Biochemist: A phenylalanine on a helix, with arginines close on either side, marks this site on a bacterial ABC transporter ATP-binding protein.

The target is: MLAVRDLTTAYGLGAVIHGVSIDVEAGEVVCLLGRNGAGKSTTLRSIMGLTPPRSGRVEFMGRDITGRRPFEVARLGIGYIPDDRRIFADLTVEENLKIVRHVTRRDGRWTIERVYRLFPVLTELRLKHGSALSGGEQKMLAIGRALMGNPRLLILDEPSEGLSPLMVKTLIEAILQIQGEGITLLVADQNVKFARRVGGRGYIMEEGHIRHSGRLEELWAHEEVIRRYLAV

The starting nanobody, numbered sequentially rather than by an antibody scheme, is: QLQLVESGGGLVQPGGSLRLSCEASGSNYELVSMAWYRQAPGKQRELVAWIIVDLYTKYADSVKGRFTISRDNAKNTVYLQMNSLRPEDTAIYYCAASDNIYSANFDHWGKGTPVTVSS

Predicted complex (target, then binder):
Amino acid sequence: MLAVRDLTTAYGLGAVIHGVSIDVEAGEVVCLLGRNGAGKSTTLRSIMGLTPPRSGRVEFMGRDITGRRPFEVARLGIGYIPDDRRIFADLTVEENLKIVRHVTRRDGRWTIERVYRLFPVLTELRLKHGSALSGGEQKMLAIGRALMGNPRLLILDEPSEGLSPLMVKTLIEAILQIQGEGITLLVADQNVKFARRVGGRGYIMEEGHIRHSGRLEELWAHEEVIRRYLAV
Amino acid sequence: QLQLVESGGGLVQPGGSLRLSCEASGSNYELVSMAWYRQAPGKQRELVAWIIVDLYTKYADSVKGRFTISRDNAKNTVYLQMNSLRPEDTAIYYCAASDNIYSANFDHWGKGTPVTVSS
């Protein structure tokens, strides 16, 4: 599982997140909710070592990973899907899938065949270059690519953003299947309806702070909280 | 600090060959991908060849069959073997590298090595 304690991260002179603490237990789907600019991506990037924190501590499965290089974090079993879906545009779908497995050297049940079962559309596209895919298809490829590293924890940054209703449904079904395989998930999004379908527990971020935490069911009963911190 | 140092450029006649080298210095880096770009005077920088881990190579259409990218992972060194050179291959050749498995962007660039192909 993941334990984040008092994480503070800045870009240049200004802190973007301020003393953020998050716990994710094994087998959970935990949502990190908030409007764009609330500090969600910075929190995730700090965990991944892409934006090393100014202070605080990150533990993964009892190991301190604070400020480790992203390559090392991936080898420990954390997969990451950034919000910009930066797949390799000039490689085929199949080639994109193979890179993470090769780099992480993590063995497990996630094979290309299993990724194709999760996202059947990728099977039909397997020889096409990443640049020929729609944004939704690129998102599916990015998730499949991360799974090829056989992660213990999967971190998704704004996975529902910009997707058609059909693609959101596909994403929800995929997340539930991934959880059913025993993978732990941390999902950052602003879409409350999406979070309701995938997560049981969560945190609400605003201006770089955690403002609320608890069961999503209880958080949604508070209309004032939703109106203040989440865009709907 | 990761540093990239290119070598092997120079003047060569049309039809000739050159081998470019790029050594990535900086202990404890494992590079996901390395590439050669080139920029001719008055033109935009363009991808020439790209090697991702030791699995995949990609080439610009203009150099396929003539150029070969390879790497020595033990030395974090990438090579570009350039055969059958043409005047239009004249450019400054830049090495690029990435250690980020989540991005196709190159974060590290060399200073470049000039290649001139003329009679």
């Amino acid at each position: 599982m993941l334990a984040v304690r008092d994480l503070t991260t800045a870009y240049g002179l200004g802190a973007v997140i301020h003393g953020v603490s998050i716990d994710v237990e094994a087998g959970e789907v935990v949502c990190l909710l908030g409007r764009n600019g609330a500090g969600k991506s910075t929190t995730l990037r700090s965990i991944m070592g892409l934006t090393p924190p100014r202070s605080g501590r990150v533990e993964f499965m009892g190991r301190d990973i604070t400020g480790r290089r992203p390559f090392e974090v991936a080898r420990l079993g954390i997969g990451y899907i950034p919000d910009d879906r930066r797949i390799f545009a000039d490689l085929t779908v199949e080639e994109n899938l193979k890179i993470v497995r090769h780099v992480t050297r993590r063995d497990g049940r996630w094979t290309i065949e299993r990724v194709y079962r999760l996202f059947p559309v990728l099977t039909e596209l397997r020889l096409k270059h990443g640049s020929a895919l729609s944004g939704g298809e690129q998102k599916m490829l990015a998730i499949g690519r991360a799974l090829m590293g056989n992660p213990r924890l999967l971190i998704l940054d704004e996975p529902s953003e910009g997707l058609s209703p059909l693609m959101v449904k596909t994403l929800i079904e995929a997340i539930l299947q991934i959880q059913g395989e025993g993978i732990t998930l941390l999902v950052a999004d602003q879409n409350v309806k999406f979070a309701r379908r995938v997560g049981g527990r969560g945190y609400i971020m605003e201006e770089g702070h955690i403002r609320h935490s608890g069961r999503l069911e209880e958080l949604w009963a508070h209309e004032e909280v939703i109106r203040r911190y989440l865009a709907v | 600090q990761l540093q990239l140092v290119e070598s092997g450029g120079g003047l060569v006649q049309p039809g000739g060959s050159l081998r470019l080298s790029c050594e990535a210095s900086g202990s404890n880096y494992e590079l996901v991908s390395m590439a050669w770009y080139r920029q001719a005077p008055g033109k935009q920088r363009e991808l020439v060849a790209w090697i991702i881990v030791d699995l995949y190579t990609k080439y610009a259409d203009s150099v396929k069959g003539r150029f070969t990218i390879s790497r020595d992972n033990a030395k974090n060194t990438v090579y570009l073997q350039m055969n059958s050179l043409r005047p239009e291959d004249t450019a400054i050749y830049y090495c690029a590298a990435s250690d980020n498995i989540y991005s196709a962007n190159f974060d590290h660039w060399g200073k470049g090595t000039p290649v001139t192909v003329s009679s």

Structural biologist: That is target F71, which binder E30 rests against. Every structure and outcome here is computed, and none comes from an assay.

Biochemist: Does Y56F with I101V strengthen the binder's hold?

Structural biologist: Yes, predicted binding strengthens, making this the running best. In CDR2, F56 keeps target E95 and I99 and trades K98 for L91. In CDR3, the smaller V101 adds target I99 and V100 to V103. Both plausibly fit this nonpolar surface better, though neither earns separate credit.

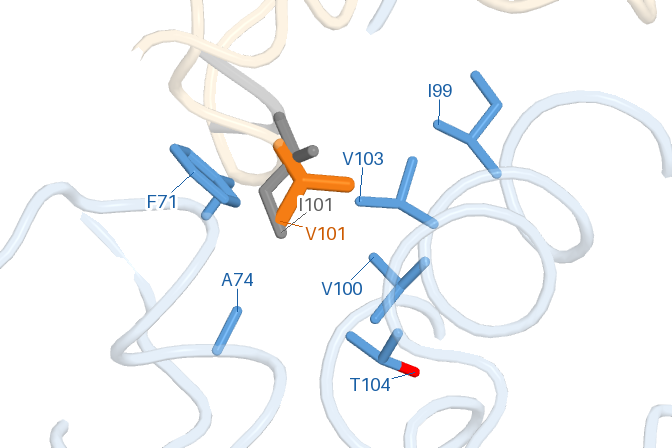
Binder I101V near target I99, V100 and V103, with the old side chain gray, the new orange and target residues blue. Dashes in these pictures mark polar contacts in a single prediction; the text goes by what most predictions agree on, which may be fewer bonds.

Biochemist: Predict the consequence of W50L with N100D for target engagement.

Structural biologist: Probably no change, so neither is kept. L50 loses the tryptophan's contact with target F88, while D100 still touches target L50. A new hydrogen bond from binder D54 to target H102 may help compensate.

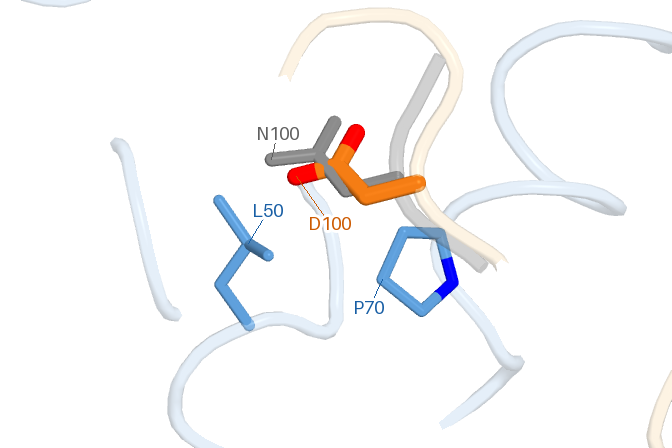
Binder N100D beside target L50 and P70.

Biochemist: With I52L and D99E, does the binder become less sticky?

Structural biologist: Yes, it is predicted to be less sticky. L52 keeps target I99 but exchanges F88 and L91 for H102. E99 loses the aspartate's salt bridge to target R69 and its contacts with P70 and F71. Either loss could matter.

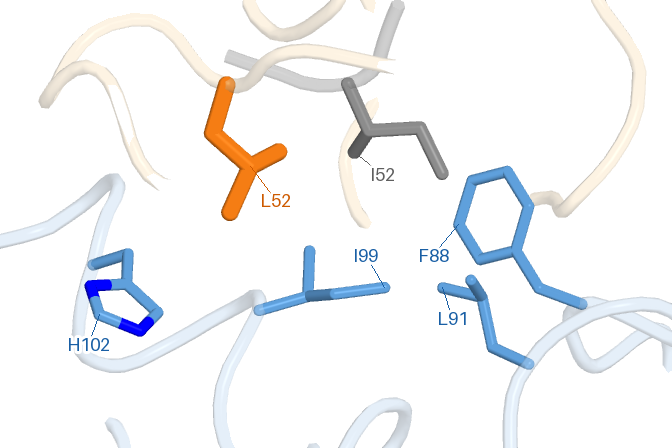
Binder I52L among target F88, L91, I99 and H102.

Biochemist: Does E30F with N105D strengthen binding?

Structural biologist: No, modelled binding stays roughly level, and the running best stands. In CDR1, F30 gives up a salt bridge to target R75 but reaches V103. D105 gains one with target R86, yet sits near the like-charged D84. These effects may cancel.

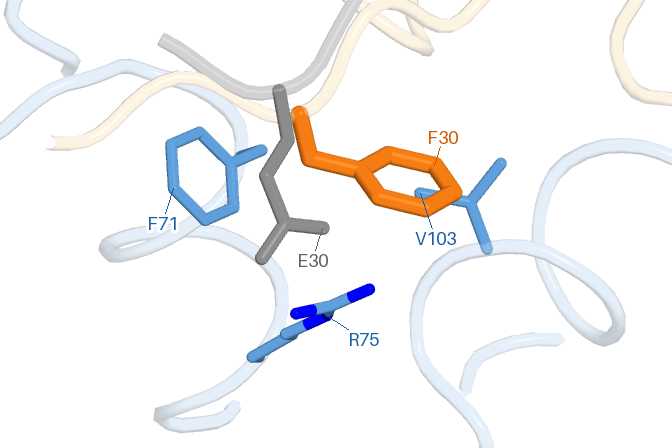
Binder E30F with target F71, R75 and V103.

Biochemist: What do you expect from F56Y with D99E?

Structural biologist: Probably weaker engagement. Y56 keeps target L91 and E95 but loses I99, and E99 only grazes target R69, P70 and F71, where aspartate sits closely. Both loops appear to loosen.

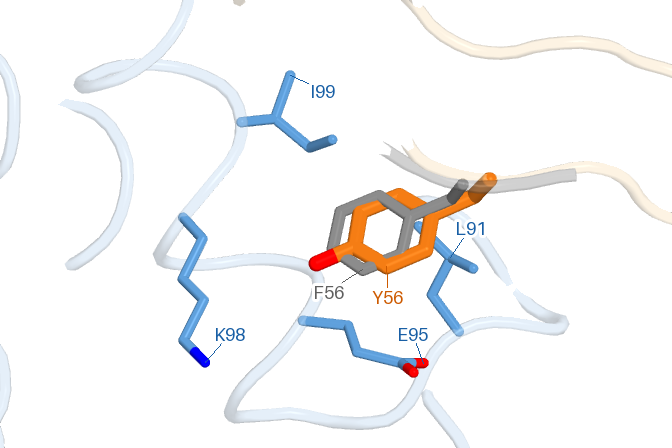
Binder F56Y with target L91, E95, K98 and I99.

Biochemist: Is the variant with F56N and K58E less sticky?

Structural biologist: Yes, far less, by prediction. No reliable bound arrangement emerges, so I can only infer why. Asparagine removes the ring lying against target L91 and I99, and glutamate puts negative charge where lysine meets target D90.

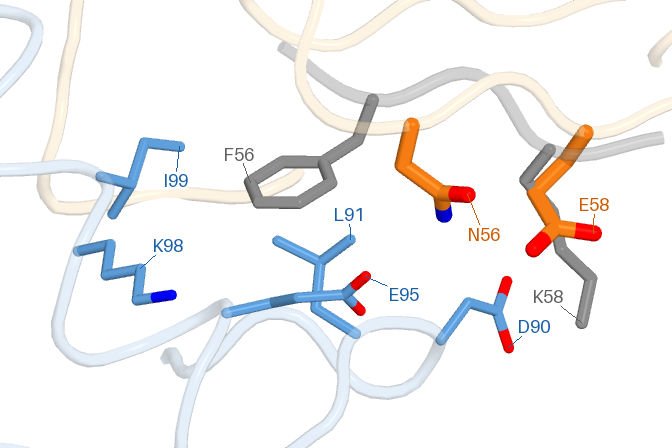
Binder F56N and K58E with target D90, L91, E95 and I99.

Biochemist: Does E30F with I52M tighten the hold?

Structural biologist: No, computed binding gets weaker. F30 retains target F71 without the R75 salt bridge, M52 leaves target F88 and L91 for H102, and the binder shifts. Leucine at 52 loses the same contacts, suggesting that isoleucine's branching suits this spot.

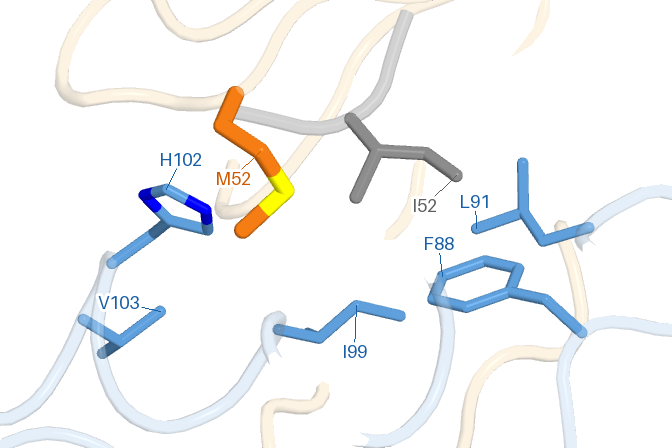
Binder I52M among target F88, L91, I99 and H102.

Biochemist: Predict what L55H with V101K does to engagement.

Structural biologist: It probably becomes much weaker. L55 normally touches target H102, and V101 nestles against target I99, V100 and V103. The variant cannot be placed with confidence, but burying lysine's charge among those nonpolar residues would likely be costly.

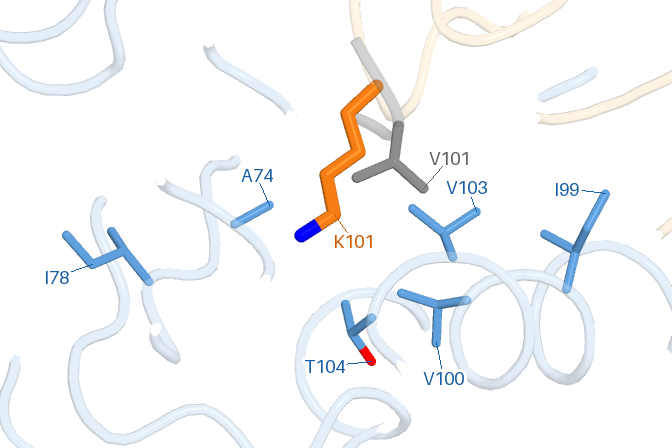
Binder V101K with target A74, I99, V100 and V103.

Biochemist: Do L55P and D107S make the binder less sticky?

Structural biologist: Yes, in the prediction. P55 only brushes target H102, which leucine lies against, and binder I52 and F56 lose target F88 and L91, respectively. Proline may distort CDR2. Binder position 107 makes no lasting contact either way.

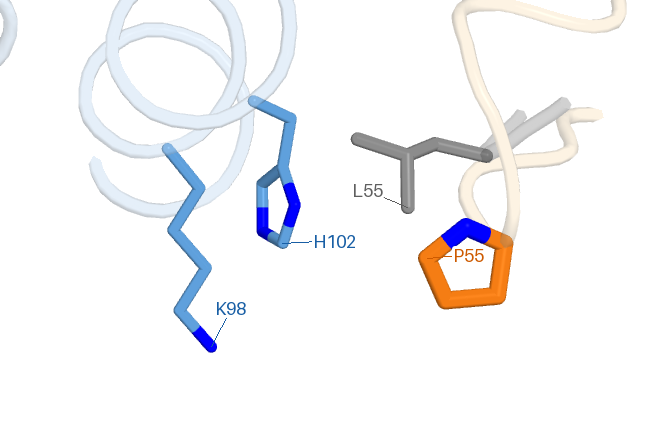
Binder L55P beside target K98 and H102.

Biochemist: Does S98N with D99E strengthen the hold?

Structural biologist: Yes, predicted binding strengthens, and both join the running best. Binder position 98 has no stable target contact before or after. E99 keeps the salt bridge to target R69 but loses F71, while binder D54 and S103 gain hydrogen bonds to target H102 and D84. D99E also appears in losing variants, so context seems important, and the changed residues' own contacts don't explain the gain.

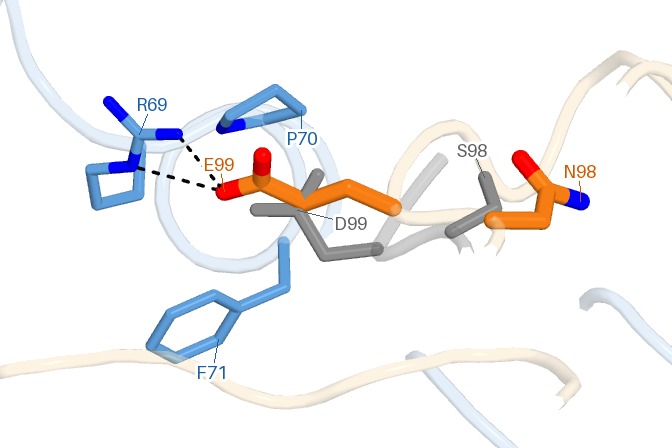
Binder S98N and D99E with target R69, P70 and F71.

Biochemist: How should E30Y with N100D affect engagement?

Structural biologist: Probably stronger engagement, and both are carried forward. Y30 stays on target F71 and trades the R75 salt bridge for contact with V103. D100 keeps target L50 and adds a salt bridge to R86. That bridge is absent when N100D accompanies W50L, so it may depend on the surrounding residues.

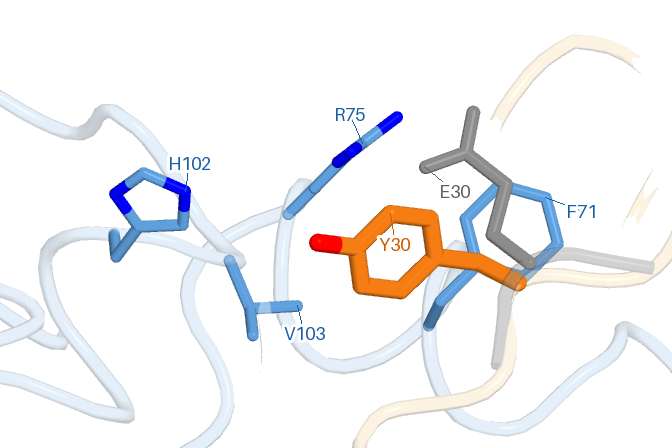
Binder E30Y near target F71, R75 and V103.

Biochemist: With Y30I and K58M, is the binder less sticky?

Structural biologist: Yes, it is modelled as far less sticky. I30 loses target V103 and scarcely reaches F71, perhaps for lack of a broad ring. M58 touches target L91 and E95 but cannot make lysine's hydrogen bond to the D90 backbone.

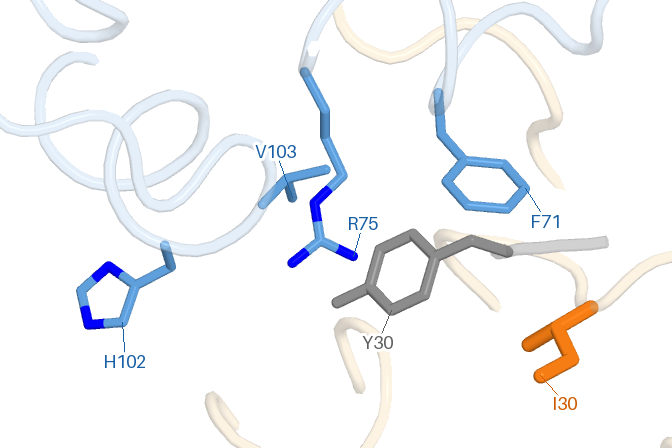
Binder Y30I near target F71, R75 and V103.

Biochemist: Does F56Y with V101I strengthen binding?

Structural biologist: No, predicted binding gets much weaker with these starting residues restored. Y56 keeps its neighbours and even adds a hydrogen bond to the target's E95 backbone. I101 retains target A74 and V103 but loses F71 and V100, so it may be too bulky to settle in.

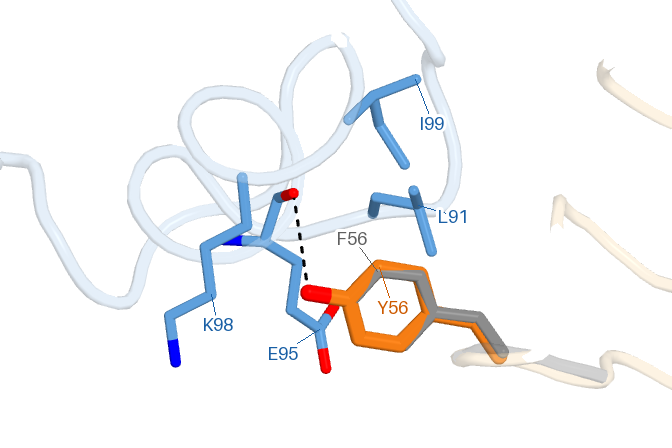
Binder F56Y against target L91, E95 and I99.

Biochemist: Predict the consequence of V53L with A104P.

Structural biologist: Probably weaker engagement. L53 touches target I99 and H102, just as valine does. P104 lies against target R86, I87 and F88, but alanine's backbone hydrogen bond to R86 disappears. Proline has no amide hydrogen to donate, which may explain the decline.

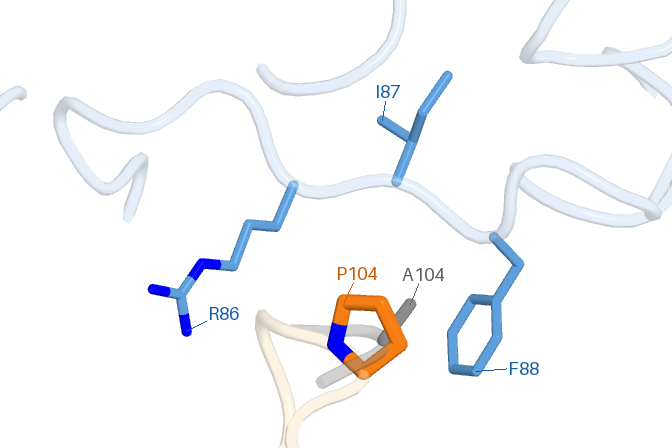
Binder A104P alongside target R86, I87 and F88.

Biochemist: Do F56Y and Y102F leave the binder less sticky?

Structural biologist: Yes, that is the prediction. F102 occupies the same pocket as tyrosine, lined by target M48, A74, G79, Y80, V100 and A146, but loses the hydrogen bond to the I78 backbone. Y56 again bonds to the target's E95 backbone, with no evident benefit.

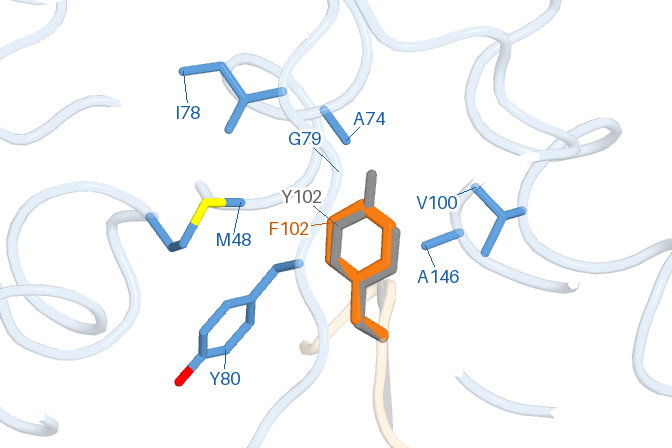
Binder Y102F among target M48, A74, I78, Y80 and V100.

Biochemist: Which design comes out best overall?

Structural biologist: The one carrying E30Y, Y56F, S98N, D99E, N100D and I101V. It is predicted to bind far better than the start, with a confidently modelled interface.

Its sequence is: QLQLVESGGGLVQPGGSLRLSCEASGSNYYLVSMAWYRQAPGKQRELVAWIIVDLFTKYADSVKGRFTISRDNAKNTVYLQMNSLRPEDTAIYYCAANEDVYSANFDHWGKGTPVTVSS

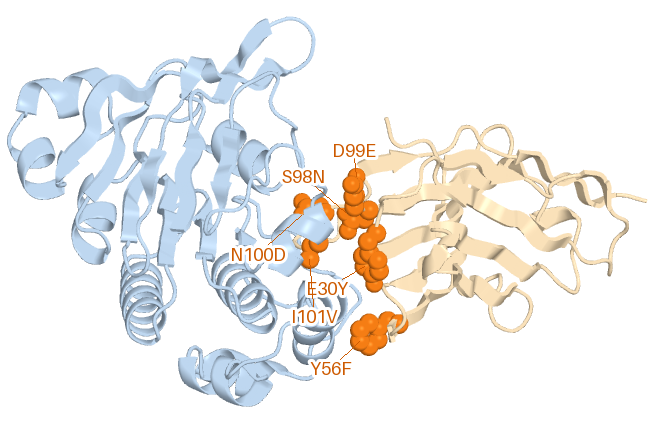
The final complex, with the target pale blue, the binder pale orange and side chains that differ from the start as orange spheres.

Biochemist: What does this target want from a binder?

Structural biologist: The changes come in pairs, so individual preferences are inferred. In CDR3, the predictions favor a compact valine at 101, a pocket-filling tyrosine at 102 and an alanine at 104 whose backbone can bond to target R86. Acidic residues at binder 99 and 100, alongside N98, meet target R69 and R86.

Elsewhere they favor binder Y30 against target F71, binder I52 and F56 over the nonpolar patch of target F88, L91 and I99, binder L55 against target H102, and binder K58 by target D90. They argue against proline at binder 55 or 104, lysine or extra bulk at 101, polar groups at 56, and reshaping the side chain at 52.